Designing a minibinder for a carrier domain from Candidatus Kaiserbacteria

This site poses a mixed chemical problem. Exposed hydrophobic side chains on the target's helices lie among acidic and basic residues, so a binder has to cover a greasy patch while satisfying the polar groups around it. The target comes from a carrier domain-containing protein of Candidatus Kaiserbacteria, and the binder is a helical protein of 91 residues.

Target sequence: MKKTIQQKVLDIIRDLSRSEKKLDDHTLLSVKYLDEGIIDSFTLVEMIATLEQRFGIKFSAGELTSQTFRTLAGVITIVEKNLAEQKK

Starting binder: SEIEKELAAAAALFLRRKGDSEEAIELLRAFYIRMKREGLSKEELRFLIKIFFDGMKKRARKGKFKVKFTEEALDELGKIFFEVLDEVYSQ

Predicted starting complex, target first:
Amino acid sequence: MKKTIQQKVLDIIRDLSRSEKKLDDHTLLSVKYLDEGIIDSFTLVEMIATLEQRFGIKFSAGELTSQTFRTLAGVITIVEKNLAEQKK
Amino acid sequence: SEIEKELAAAAALFLRRKGDSEEAIELLRAFYIRMKREGLSKEELRFLIKIFFDGMKKRARKGKFKVKFTEEALDELGKIFFEVLDEVYSQ
Repeated sequence: MKKTIQQKVLDIIRDLSRSEKKLDDHTLLSVKYLDEGIIDSFTLVEMIATLEQRFGIKFSAGELTSQTFRTLAGVITIVEKNLAEQKK
Repeated sequence: SEIEKELAAAAALFLRRKGDSEEAIELLRAFYIRMKREGLSKEELRFLIKIFFDGMKKRARKGKFKVKFTEEALDELGKIFFEVLDEVYSQ
């Protein structure tokens, strides 16, 4: 069974997370992951690099600093946008 | 925090795009200009940058990154971060 983009991102974040809290998928998608301590700034650098590598995409500076990039739901949206742009 | 997010975003742009850093430099310059306008001193920001890179290097030494970030690359990147900081705060 092929994993969705959402599930791939969630798996990556759970692998990288230092948090001992178990959050359900809906909560994890909606929280501001840096503010809530789900990941730290060092892990954020790795998350960005990992996402670029795994999906074969490159984030822009505008995307990385946007309010959208502050939640995993937003990150997934940006990944989907970048993947759609590649296929054109 | 916003400072941590901005440092992480800039670092990510540099580390994956070694040959094309113009976008990352412009992000850093804009960020430092904002911090200066908000009253953050050069020395306060220098300290935060040092802490950020010290943490990155410690994690790299432990082999904790799935993507290879060498200490040498991080040292070089830190020099760029400080050069841009000095440039912005000299104005």

All structures and outcomes here are computed, with designs judged at their predicted interface rather than by experiment. Each trial mutates the current lead, initially the starting binder, and is compared with it.

Trial 1 is E4S+E23L+K66A. Binder E4, in helix 1, rests against target S41, while E23, in helix 2, lies on target S60 and A61 and hydrogen-bonds to the A61 backbone. The binder's loop residue K66 forms a salt bridge with target D15 and a backbone hydrogen bond to E46. The combination is predicted to be severely damaging, and no reliable bound arrangement emerges. Removing polar side chains from separate parts of the interface may be responsible, but their effects cannot be separated.

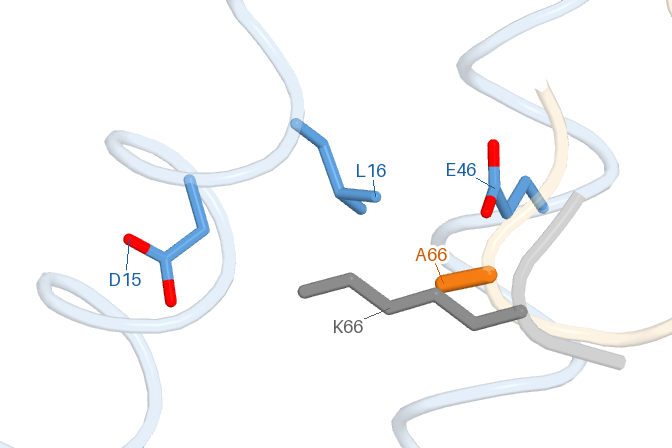
K66A beside target D15, L16 and E46, with the old side chain in gray, the new one in orange and target residues in blue. Dashes in these pictures mark polar contacts in a single prediction; the text counts only contacts that most of the models share.

Trial 2 makes G55A in helix 3, where the glycine only grazes target F42. It comes out far behind in the prediction, with no dependable placement of the binder. A likely explanation is that F42 needs the space the glycine leaves, so even a methyl group intrudes.

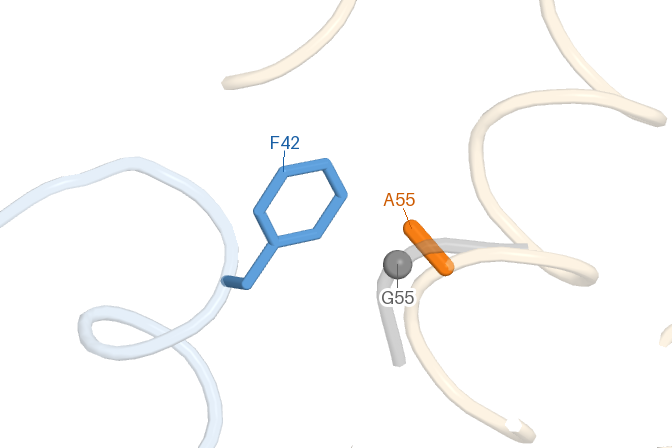
G55A next to target F42.

Trial 3 combines A9G+R59K+V67N. Binder A9, in helix 1, contacts target L64, and the loop residue V67 contacts target A49. Binder R59, in helix 3, forms salt bridges with target D40 and E46 and both touches and hydrogen-bonds to T43. The set is predicted to be damaging. G9 only brushes target I48 and L64, and K59 keeps the T43 hydrogen bond without the salt bridges. N67 hydrogen-bonds to target T50 and, through backbone, to E46, while binder R17 loses its salt bridge with target E52. The new hydrogen bonds apparently do not repay the lost packing and charge pairing.

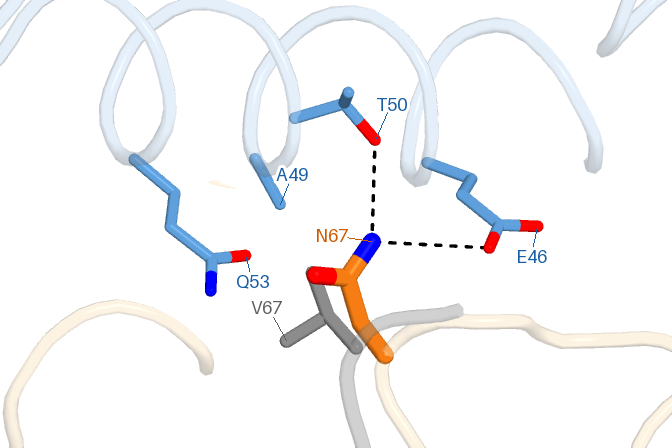
V67N with target E46, A49, T50 and Q53.

Trial 4 tests E6T in helix 1, where the glutamate has only marginal contact with target T65. The mutation is predicted to be tolerated, with essentially no change, and the current lead stays. T6 makes no persistent target contact, which suggests this position contributes little.

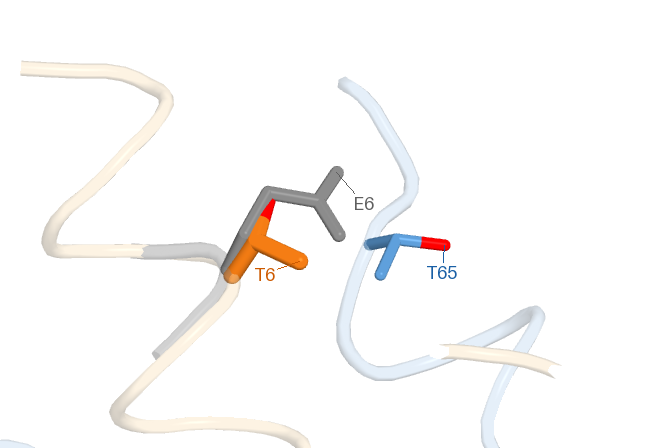
E6T near target T65.

Trial 5 is L27I, at a helix 2 leucine lying against target A61 and T65. It comes out behind in the prediction. Isoleucine reaches the same residues, but binder A9 loses contact with target L64. The altered side-chain shape may shift how the neighboring helix sits.

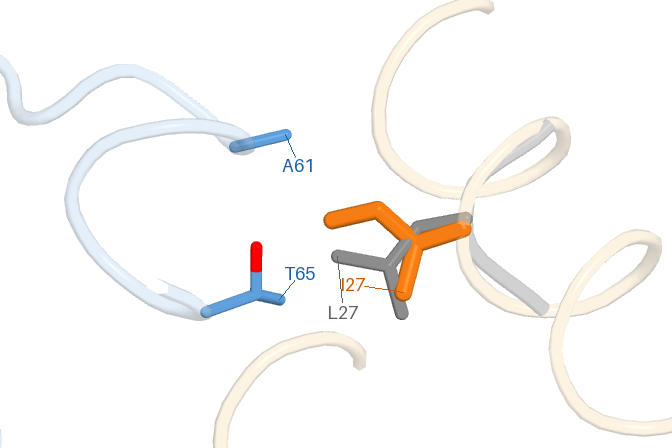
L27I with target A61 and T65.

Trial 6 introduces E23N, changing only the glutamate that contacts target S60 and hydrogen-bonds to the A61 backbone. The prediction puts it far behind, without a trustworthy complex. Asparagine is polar but one carbon shorter, and plausibly cannot reach that backbone.

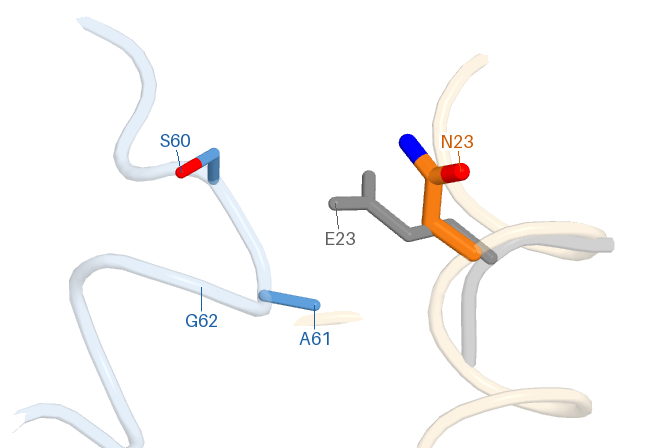
E23N beside target S60, A61 and G62.

Trial 7 makes A12L in helix 1, where the alanine sits against target I48. This is predicted to be damaging. Leucine touches both I48 and A49, and small contacts appear elsewhere, but binder R17 loses its salt bridge with target E52, its packing against K58 and its hydrogen bond to the F59 backbone. The added bulk probably displaces the arginine, at a cost greater than the extra packing.

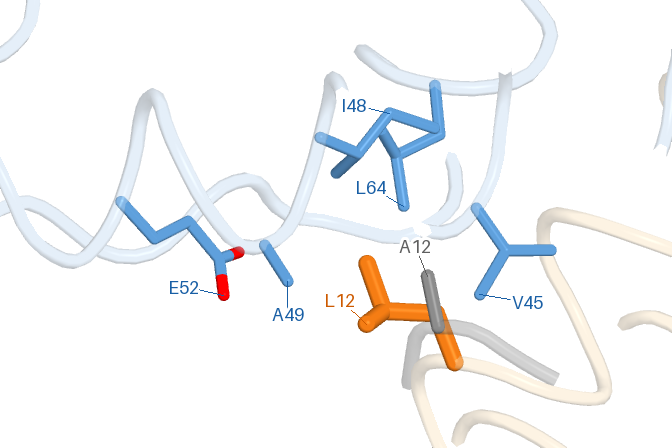
A12L among target V45, I48, A49, E52 and L64.

Trial 8 is E2Y+E4K+R59Q. In helix 1, binder E2 pairs with target R70 and E4 touches target S41, while binder R59 bridges target D40 and E46 and hydrogen-bonds to T43. The design comes out far behind in the prediction. Y2 has no lasting contact, K4 still touches S41, and Q59 is left only with packing against target F42. Losing the salt bridges is a plausible cause. As in trial 3, R59 looks valuable, though neither trial isolates it.

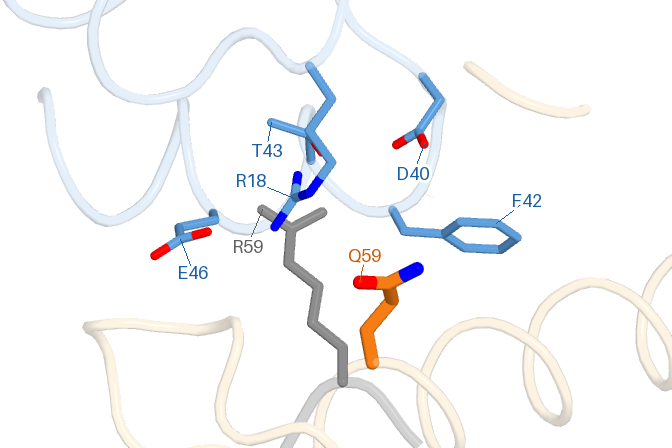
R59Q with target R18, D40, F42, T43 and E46.

Trial 9 places E23W at the glutamate facing target S60 and A61. It is predicted to be strongly damaging, and the binder finds no convincing position. The rigid indole is probably unable to reproduce glutamate's close approach to the target backbone.

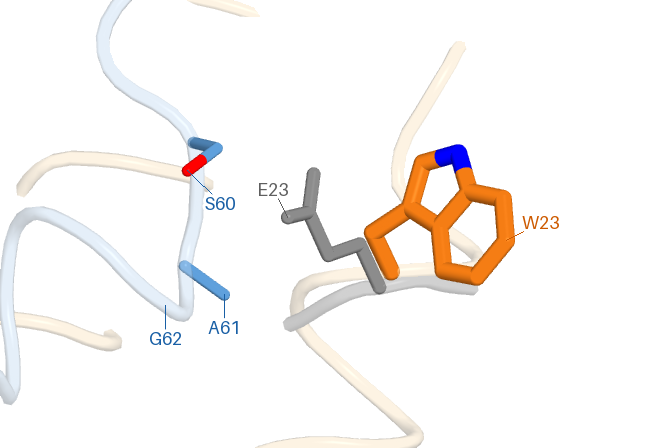
E23W beside target S60, A61 and G62.

Trial 10 tries E23Y at that same contact with target S60 and A61. It falls far behind in the prediction, again without a credible complex. Tyrosine can hydrogen-bond, but its ring presumably holds the hydroxyl in an unsuitable place.

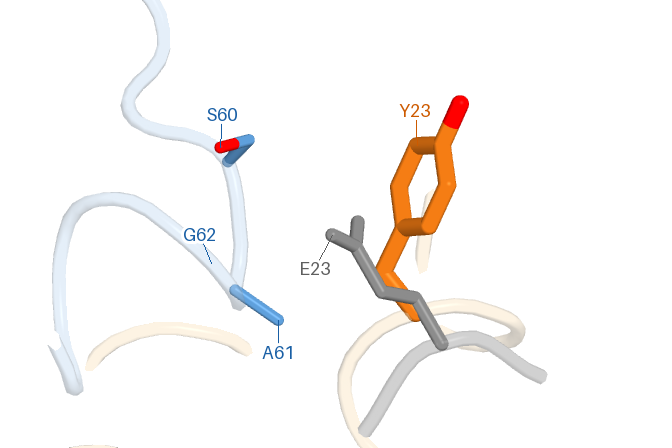
E23Y beside target S60, A61 and G62.

Trial 11 makes L77A in helix 4, at a leucine with no consistent target contact. The mutation is predicted to be advantageous and becomes the current lead. A77 also stays clear of the target, and binder E4 loses its contact with target S41. The contacts do not explain the gain, which might arise from how the binder's helices settle together.

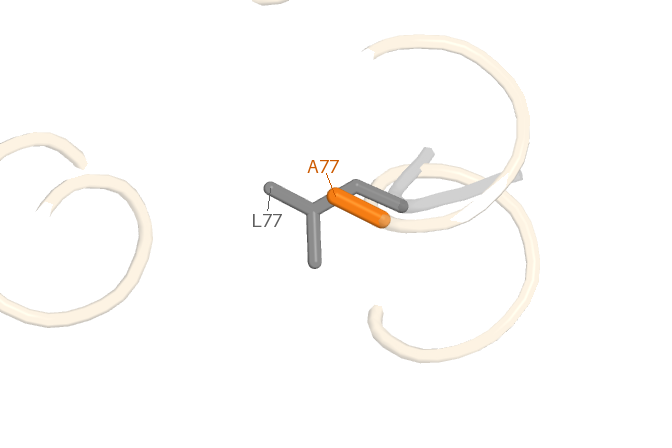
L77A, with no target residue close enough to be drawn.

Trial 12 is A9I, at the helix 1 alanine touching target L64. It comes out ahead in the prediction and is carried forward alongside L77A. Isoleucine contacts both L64 and T65, while binder L27 gives up T65. A larger hydrophobic side chain appears to fill this spot better, consistent with the thin contact made by glycine in trial 3.

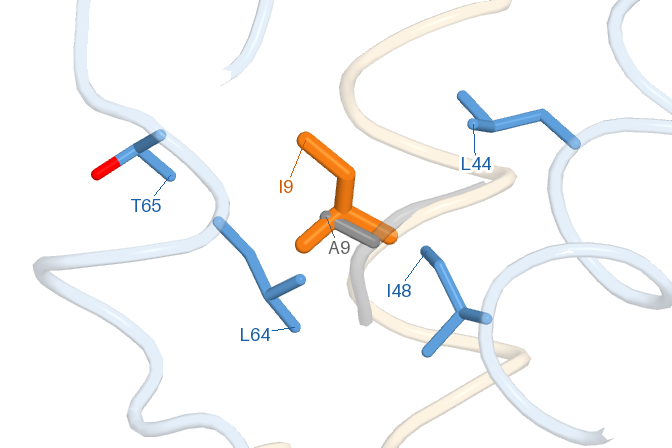
A9I among target L44, I48, L64 and T65.

Trial 13 combines K5D+E23Q+L27V. Binder K5, in helix 1, rests on target L34 close to the like charge of R70. Binder E23 has its contacts with target S60 and A61, and L27 touches A61. Together the mutations are predicted to be advantageous, and all three join the current lead. D5 retains L34 without the charge repulsion, Q23 keeps the glutamate's contacts including the backbone hydrogen bond, and V27 only skims target A61 and T65. Binder R59 picks up a salt bridge with target E46 that had lapsed, while E2 loses R70 and I9 loses T65. Relieved repulsion may help, but no mutation can be credited alone. Glutamine shares glutamate's length and carbonyl tip, which could explain why it fits where the other replacements did not.

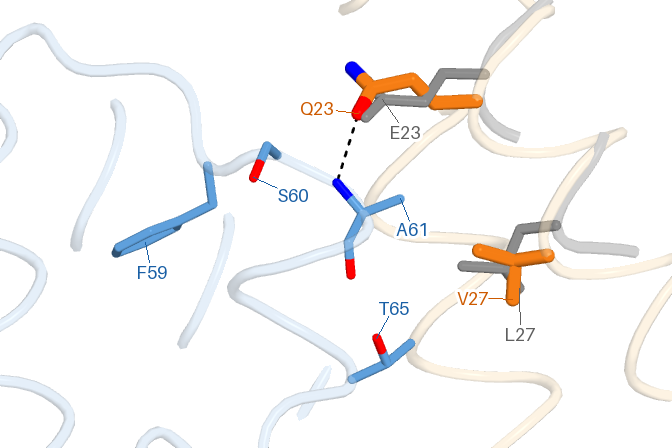
E23Q and L27V with target F59, S60, A61 and T65.

Trial 14 is Y32F+L45M+F65L. Binder Y32, in helix 2, and L45, in helix 3, have no sustained target contacts, while the loop residue F65 lies against target E46. The result comes out far behind in the prediction. F32 and M45 remain off the interface and L65 still touches E46. Binder R16 gains contacts with target A49 and E52, and Q23 loses S60. These shifts hardly account for so large a drop, so disturbed packing within the binder is a possibility.

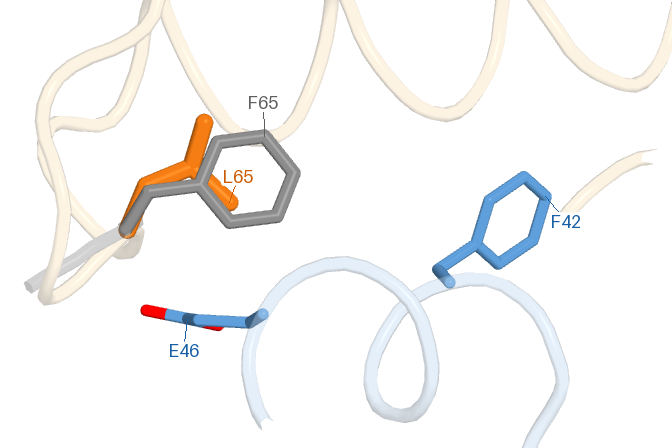
F65L with target F42 and E46.

Trial 15 makes K64R, at a loop lysine that scarcely reaches target E46. It is predicted to be tolerated, finishing about level, and is not carried forward. R64 lies near the like charge of target R18 and finds no new partner, so it seems to offer no benefit.

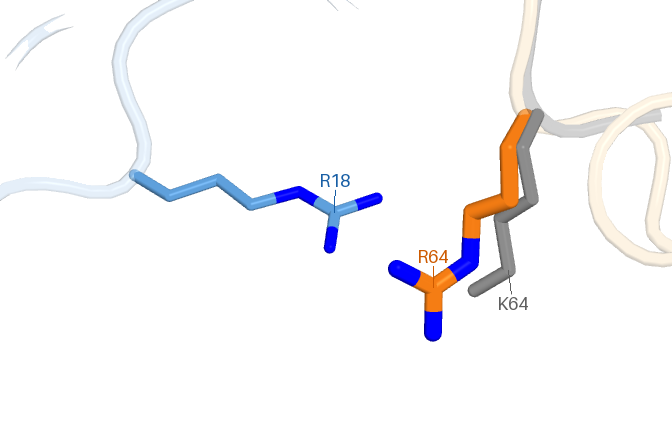
K64R near target R18.

Trial 16 tests R17I in the loop after helix 1. The arginine forms a salt bridge with target E52, lies against K58 despite their like charges, and hydrogen-bonds to the F59 backbone. The mutation is predicted to be damaging. I17 holds no stable target contact, and binder R16 takes over the arginine's interactions, while Q23 loses target S60 and R59 loses its bridge to target E46. The neighboring arginine seems an imperfect substitute, perhaps because recruiting it shifts the rest of the interface.

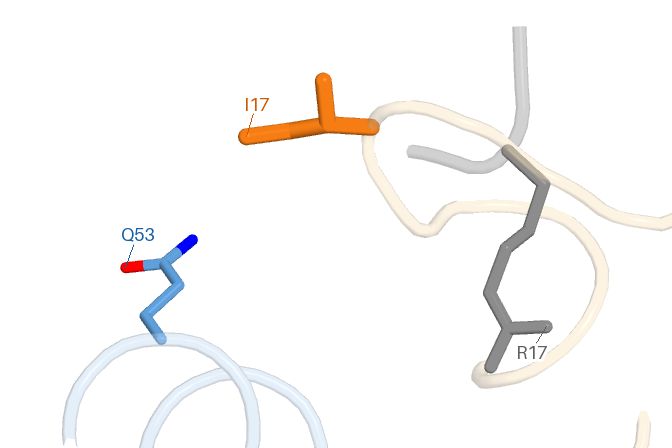
R17I near target Q53, with the old binder laid onto the new pose.

The best design is the one from trial 13, carrying K5D+A9I+E23Q+L27V+L77A. It comes out far ahead of the starting binder in the prediction, and its interface is modelled with confidence.

Final binder: SEIEDELAIAAALFLRRKGDSEQAIEVLRAFYIRMKREGLSKEELRFLIKIFFDGMKKRARKGKFKVKFTEEALDEAGKIFFEVLDEVYSQ

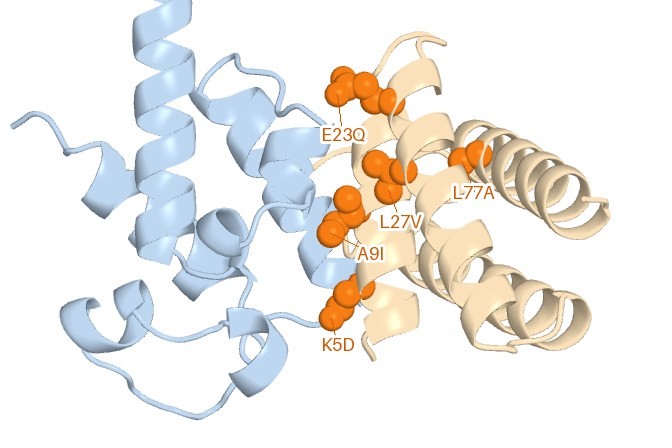
The final complex, with the target in pale blue, the binder in pale orange and side chains that differ from the start as orange spheres.

The predictions favor a closely fitted hydrophobic center. Binder A8, I9, A12 and L13 cover target L44, I48, A61 and L64, while binder F52, M56, V67 and F69 cover target F42, V45 and A49. Position 9 benefits from isoleucine, whereas position 12 does better as alanine and position 55 as glycine. Around this center, the favored designs keep binder R17 against target E52 and the F59 backbone, R59 against D40, T43 and E46, and K66 against D15, although the last two were never changed alone. Position 23 suits glutamate or glutamine reaching the target A61 backbone, and aspartate at position 5 avoids a like charge beside target R70. The predictions argue against shorter or aromatic residues at 23, added bulk at 12 or 55, and stripping the charged anchors. They also caution against assuming that conservative swaps, or changes away from the interface, leave the fit untouched.